Designing a minibinder against a Catovirus E2 enzyme

The target was the Catovirus ubiquitin-conjugating enzyme E2, or possibly one domain of it: MIPRNIQLIDELEESMKGKYGEVSFGVLDNDITLTNWQGSIITNKGDIIEFTFVCEMNYPMTPPKITFNINNQNNYITKICLNDGTLKNDVKEKLDWKSNHTIGEYLTRIKRMIDN

The starting design was a 94-residue minibinder: SNESIIKLIKILLKAARDILENGELDEETQEALEEIEEVLIQLLEVVRRHDDDDNKALKRRIKNYLKKLVDYIPKYSGFDIADEIEDEEDDVFN

Structure prediction before any mutation:
């Protein structure tokens, strides 16, 4: 069983190498506990959607807890999140987080929902 | 090797414990070091369980995390502890 922080370091490195293309993420303020993160999605139309997320201490048993920067100019966000920037419940159910999923895969699925 | 990785984990764990016992830390830093202590204990068990040399990907992931700790922990330690970390760092990463 690989510790949470080892898994998260590996995921950070893959994002830094550009594995997920127009989805990118990194640790906020060099948080050594790997809890507070930030990221961005570039939509197919070229819009930039920014967000933060929290990886709880029991990650990967729970998904990244995402909060989108709710900017009045990003109509794509209203499909997937509430007015506080958090994901709608039906979106979370559709994503159906499993402990063998990764942050990059999760965010890529969200990008697909935004682009569709 | 596993032996050098185990040595570094033990030094970092000792350093974290010494800082937690003797340091005047803000609450955020104390919580981070307590978390790091728990992770280091878990890593020590993981490396010991995989003492065969067949899991190079796991060892690389462990070394990557240890490299971040080598940069972080000495900020809060005395000079003697920082020197011990630097000595063991060379054995693990070079």
């Amino acid at each position: 069983m690989i510790p949470r922080n080892i898994q998260l370091i590996d995921e950070l490195e893959e994002s830094m190498k550009g594995k997920y293309g127009e989805v990118s993420f990194g640790v906020l303020d060099n948080d050594i506990t790997l809890t507070n993160w930030q990221g961005s999605i570039i939509t197919n139309k070229g819009d930039i959607i920014e967000f933060t997320f929290v990886c709880e201490m029991n990650y990967p048993m729970t998904p990244p807890k995402i909060t989108f920067n709710i900017n009045n100019q990003n109509n794509y966000i209203t499909k997937i999140c509430l007015n506080d920037g958090t994901l709608k419940n039906d979106v979370k159910e559709k994503l159906d987080w499993k402990s063998n999923h990764t942050i990059g895969e999760y965010l890529t699925r969200i990008k697909r929902m935004i682009d569709n | 090797s596993n032996e050098s990785i185990i040595k570094l984990i033990k030094i970092l764990l000792k350093a974290a414990r010494d800082i937690l016992e003797n340091g005047e830390l803000d609450e955020e830093t104390q919580e981070a070091l307590e978390e790091i202590e728990e992770v280091l204990i878990q890593l020590l068990e993981v490396v010991r369980r995989h003492d065969d040399d067949d899991n190079k990907a796991l060892k690389r992931r462990i070394k990557n995390y240890l490299k971040k700790l080598v940069d972080y922990i000495p900020k809060y330690s005395g000079f003697d502890i920082a020197d011990e970390i630097e000595d063991e760092e060379d054995d693990v990463f070079n």

The site on the target comprised the helical residues Arg4, Asn5, Ile6, Ile9, Asp10, Leu12 and Glu13, and the loop residues Met1, Pro3, Ile32, Thr33, Leu34 and Met57. All structures and binding effects described here were computed, not measured in a laboratory. Each round mutated the best design so far, the incumbent. The starting design had no reliably modelled position on the target.

Round 1 tried Y65E, which probably bound more loosely than the incumbent. An aromatic ring in the binder's third helix became a carboxylate, but neither version docked convincingly, so contacts could not explain the result.

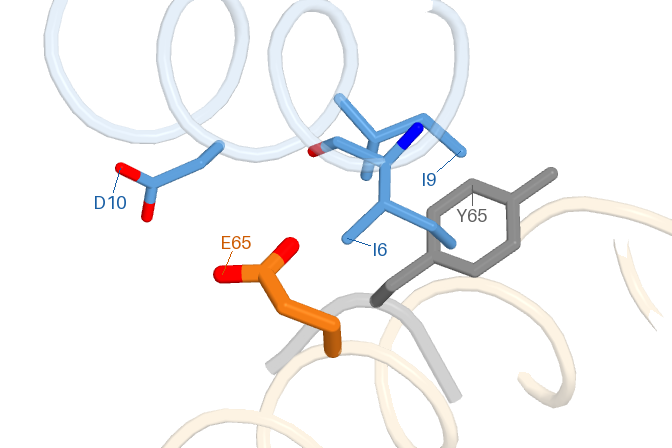
Y65E near target Ile6, Ile9 and Asp10, with the old binder laid onto the new pose, the old side chain gray, the new one orange and target residues blue. The close-ups each come from a single predicted structure, whose polar contacts are dashed; the text goes by what most predictions agree on, which may be fewer bonds.

In round 2, the sequence containing R61N/Y65G was predicted to bind more loosely. Both mutations shortened side chains in the third helix, and glycine tends to destabilize helices, but the placement remained uncertain.

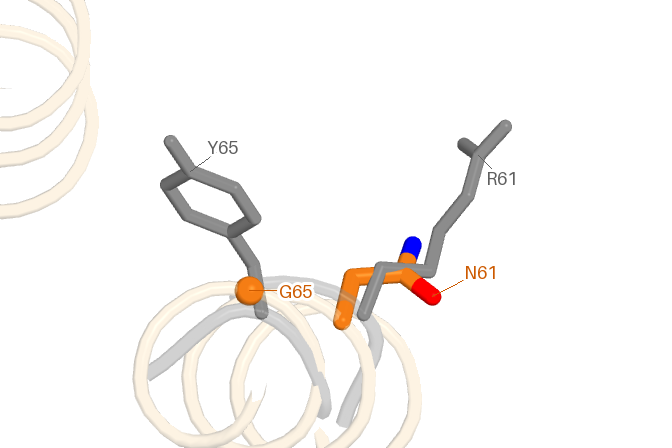
R61N/Y65G, with the old binder laid onto the new pose and no target residue close enough to draw.

Q42E/R60E, applied in round 3, yielded a looser predicted binder. It added negative charge to the second and third helices, again with no dependable interface to interpret.

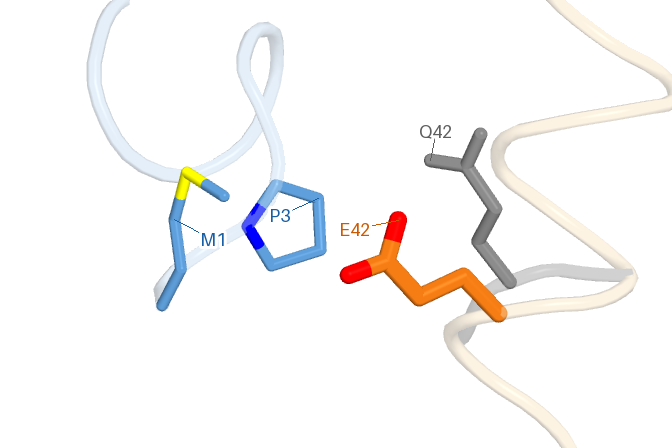
Q42E near target Met1 and Pro3.

With A32T, in round 4, the binder was expected to bind about as before. A small, branched hydroxyl side chain in the second helix left the docking unresolved, and the mutation was not kept.

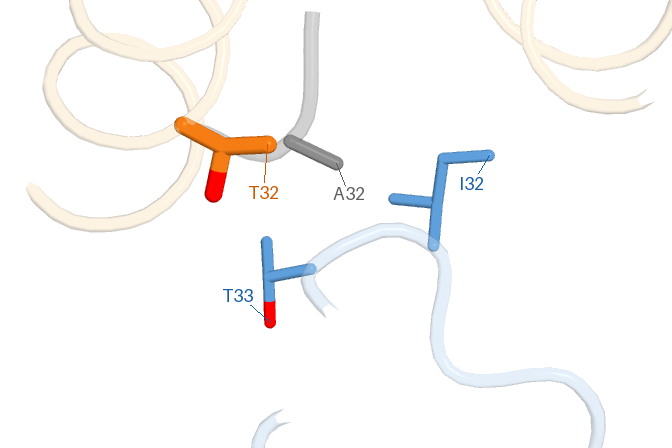
A32T near target Ile32 and Thr33.

For E35Q/Y72L, in round 5, predicted binding deteriorated. The second helix lost a charge and the third an aromatic ring, with no trustworthy contacts to show which mattered.

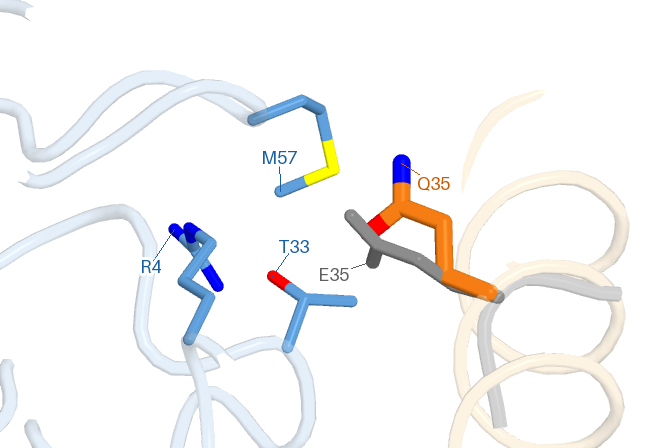
E35Q near target Arg4, Thr33 and Met57.

Round 6 tried A57K/K59V, probably a tighter binder, and it became the incumbent. A credible complex now appeared. In the third helix, Lys57 grazed target Asp10, while Val59 made no persistent contact. A positive charge near that acid may have helped, but so light a touch hardly explained the gain, and neither mutation was tested alone.

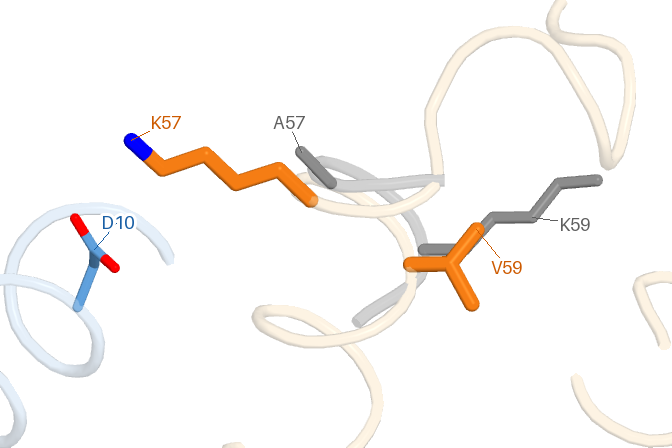
A57K/K59V with target Asp10.

In round 7, the sequence containing I62F/N64Q bound more loosely in the prediction. Binder Ile62 had rested against target Ile6, and Asn64 had brushed target Ile9 and Glu13. Both replacements were larger and may have crowded the target helix, as the variant no longer docked reliably.

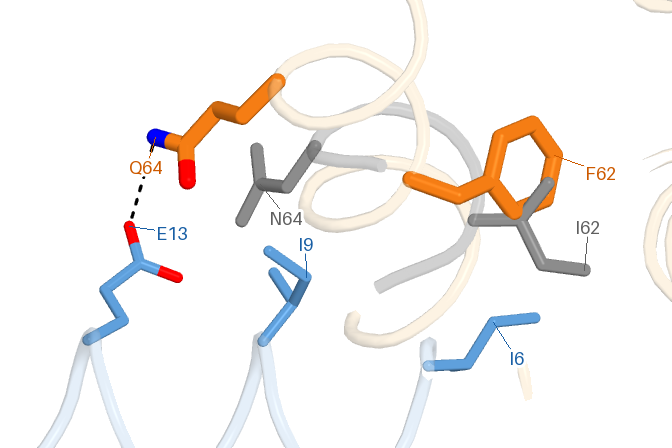
I62F/N64Q near target Ile6, Ile9 and Glu13.

I11A/D71K, applied in round 8, yielded a far looser predicted binder with no settled placement. Neither Ile11, in the binder's first helix, nor Asp71, in its third, had steadily touched the target. The cause may have been indirect, such as disturbed packing within the binder or altered charge.

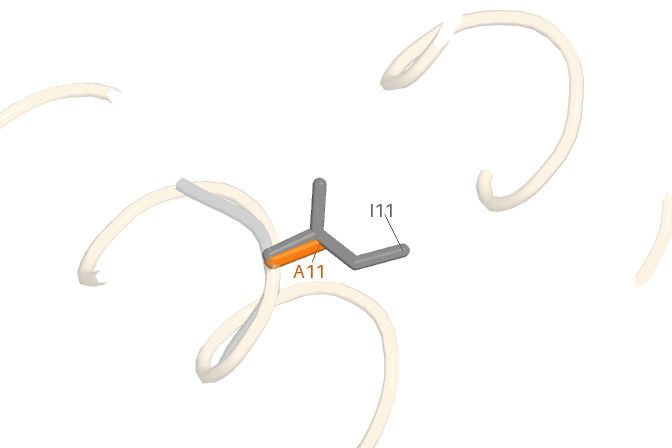
I11A, with the variant laid onto the earlier design's pose and no target residue close enough to draw.

With E35K/Y72H, in round 9, the binder was expected to bind much less avidly, and its docking became uncertain. Binder Glu35 had formed a salt bridge with target Arg4 and lain against target Thr33 and Met57, while Tyr72 had covered target Ile32. Lysine could have repelled the arginine, and histidine could have been a poorer hydrophobic partner for the isoleucine.

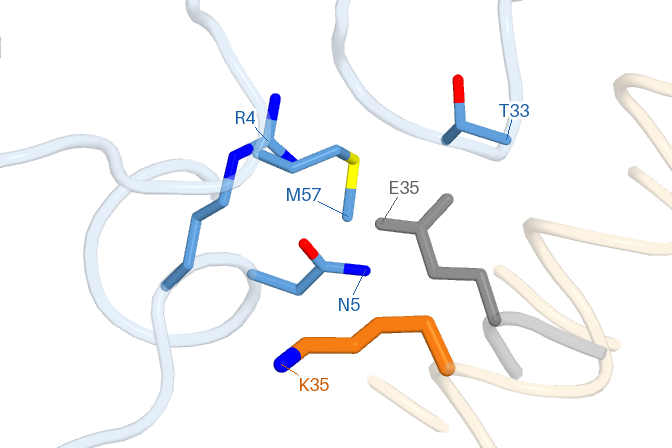
E35K laid onto the earlier design's pose, near target Arg4, Asn5, Thr33 and Met57.

For E35W, in round 10, computed binding deteriorated. The glutamate's salt bridge and packing gave way to no well-defined interface. The bulky indole may have fitted poorly beside target Thr33 and Met57.

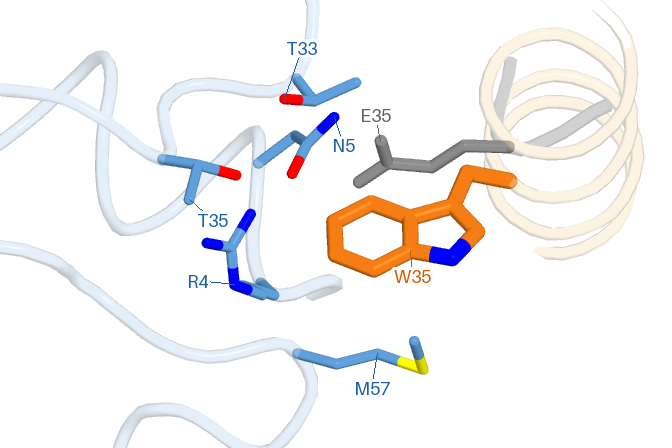
E35W near target Arg4, Asn5, Thr33 and Met57.

Round 11 tried R61K/I62V/K68M, probably indistinguishable from the incumbent. Binder Lys61 preserved the arginine's packing on target Ile6 and Asp10 and its salt bridge to Asp10. The shorter Val62 only skimmed Ile6, whereas Met68 extended the lysine's contact with target Ile9 to Ile32 and Leu34. Binder Glu35 lost its bridge to Arg4. Gains and losses may have cancelled, and the incumbent stayed.

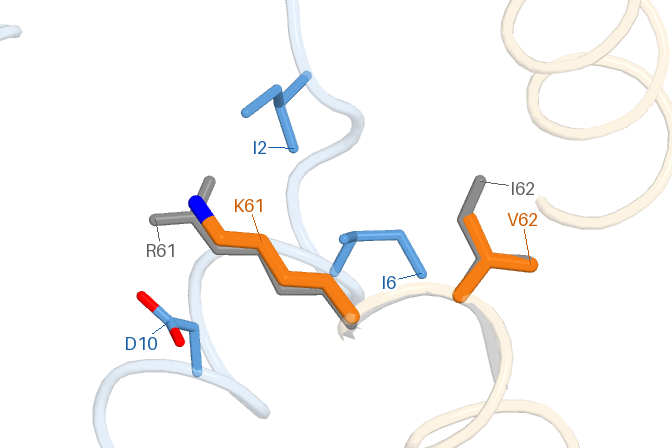
R61K/I62V near target Ile2, Ile6 and Asp10.

In round 12, the sequence containing R61L was predicted to bind far more tightly and became the incumbent. Leucine gave up the salt bridge to target Asp10, kept the packing on Ile6 and Asp10, and also reached Ile9. Meanwhile, binder Lys57 formed a salt bridge with Asp10, and Asn64 settled against Ile9. The two target isoleucines apparently preferred a nonpolar neighbor, while the acid could be served from one helical turn away.

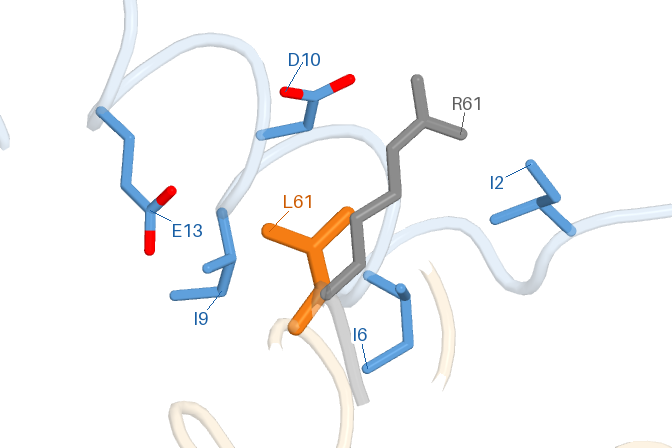
R61L near target Ile6, Ile9, Asp10 and Glu13.

L61M, applied in round 13, yielded a looser predicted binder. Methionine still lay against target Ile6 and Asp10, but both it and binder Asn64 lost their packing on Ile9. Since methionine is also hydrophobic, leucine's branched shape probably mattered.

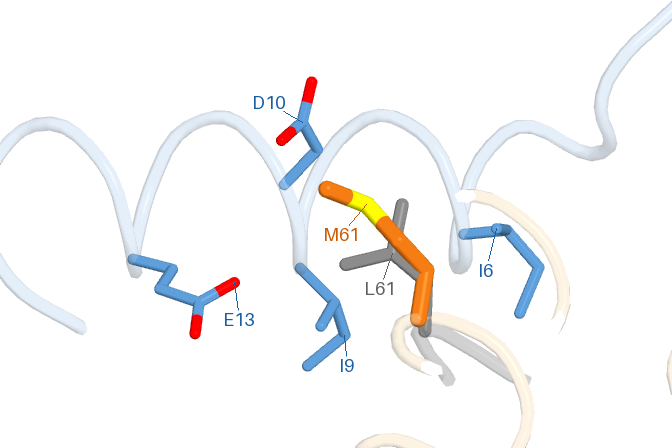
L61M near target Ile6, Ile9, Asp10 and Glu13.

With Y65F/L69I, in round 14, the binder was expected to bind much less avidly, and no reliable complex emerged. Binder Tyr65 had nestled against target Asn5, Ile6, Ile9 and Leu34, hydrogen bonding to Asn5 and the backbone of Ile32. Phenylalanine lacks the hydroxyl for those bonds. However, binder Leu69 had also packed against Ile32, so its change in branching could have contributed.

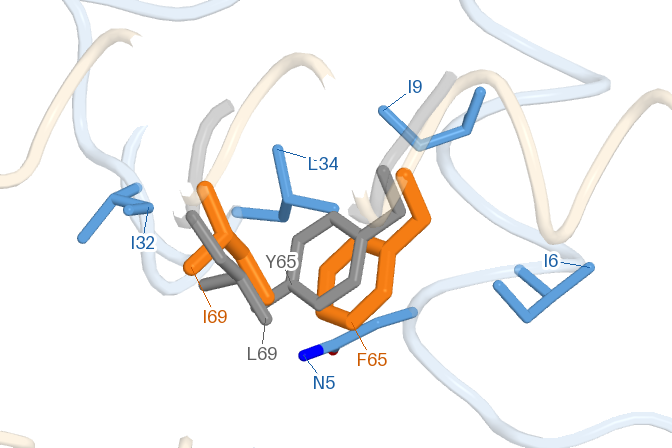
Y65F/L69I near target Asn5, Ile6, Ile9, Ile32 and Leu34.

For V46I/Y65V, in round 15, predicted binding deteriorated sharply, leaving the placement unresolved. Valine at binder position 65 offered neither ring nor hydroxyl. In the second helix, isoleucine added bulk where Val46 had met target Pro3, so either mutation could have been costly.

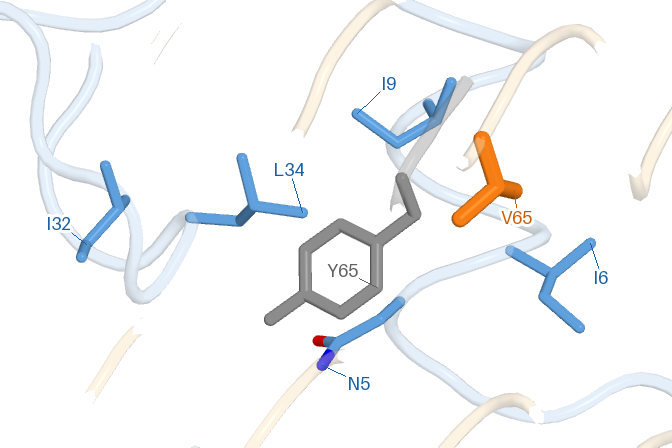
Y65V near target Asn5, Ile6, Ile9, Ile32 and Leu34.

Round 16 tried Q42M/Y65W/K68L, probably far looser than the incumbent and without a dependable pose. Binder Gln42 had leaned on target Pro3, and Lys68 on target Ile9. Tryptophan kept position 65 aromatic, but it is larger and places its hydrogen-bond donor differently. The repeated losses suggested a specific fit for tyrosine, although other mutations accompanied each replacement on this interface.

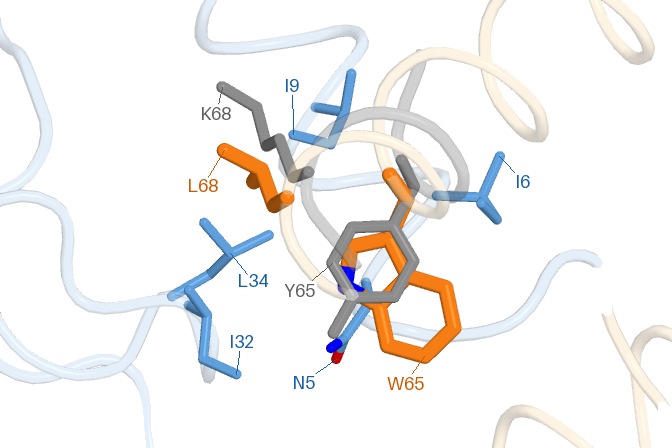
Y65W/K68L near target Asn5, Ile6, Ile9, Ile32 and Leu34.

In round 17, the sequence containing E35H/E38I/K68R bound more tightly in the prediction and became the incumbent. Binder Glu35 had by then only been packing against target Thr33 and Met57. Histidine kept those contacts and added packing and a hydrogen bond with target Asn5. Binder position 38 had no lasting contact before or after, Arg68 lay on target Ile9 as the lysine had, and Tyr65 lost its packing on Ile6. The new hydrogen bond was a plausible source of the gain, but His35 was not tested alone.

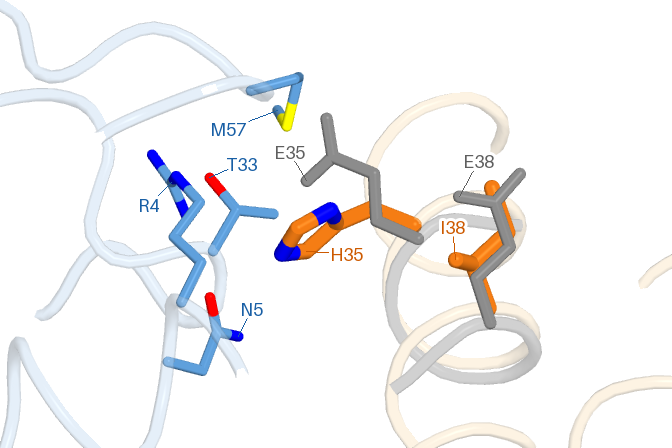
E35H/E38I near target Arg4, Asn5, Thr33 and Met57.

L61Q/I62M/R68M, applied in round 18, yielded a looser predicted binder. Binder Gln61 hydrogen bonded to target Asp10 and Glu13 and still met Ile9, but left Ile6, which Met62 only grazed. Met68 exchanged target Ile9 for Ile32, and binder Asn64 lost its packing on Ile9 and a hydrogen bond to Glu13. The new polar contacts apparently did not repay these losses.

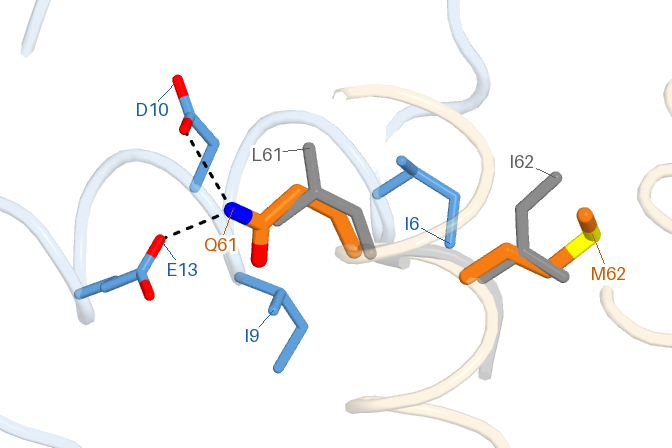
L61Q/I62M near target Ile6, Ile9, Asp10 and Glu13.

The best design overall came from round 17 and carried E35H/E38I/A57K/K59V/R61L/K68R. It had a confidently modelled interface and was predicted to bind far better than the starting design.

Its sequence was: SNESIIKLIKILLKAARDILENGELDEETQEALEHIEIVLIQLLEVVRRHDDDDNKKLVRLIKNYLKRLVDYIPKYSGFDIADEIEDEEDDVFN

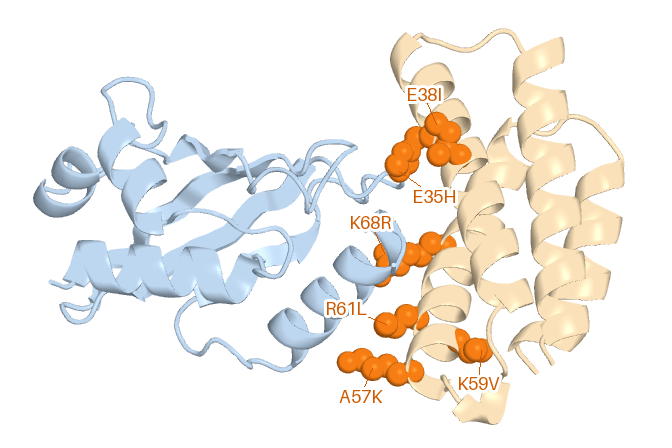
The final complex, with the target pale blue, the binder pale orange and side chains that differ from the start as orange spheres.

The predictions favored a binder that covered target Ile6 and Ile9 with well-fitted side chains from its third helix. Leucine at binder position 61 had the clearest support, with Ile62 and the second helix's Leu43 beside Ile6, and Asn64 and Arg68 beside Ile9. Tyrosine at binder position 65 combined ring packing with hydrogen bonds to target Asn5 and the Ile32 backbone. Binder Ile36, Leu69 and Tyr72 supplied hydrophobic surface against Ile32, while Gln42 and Val46 met target Pro3.

Around this patch, the favored design paired binder Lys57 with target Asp10, Arg60 and Asn64 with target Glu13, and His35 and Val39 with target Asn5. The predictions argued against tryptophan at binder position 35 and against methionine or arginine in place of Leu61. Less directly, they discouraged replacing Tyr65, putting lysine at position 35 near target Arg4, or trading packing on the two helical isoleucines for extra hydrogen bonds.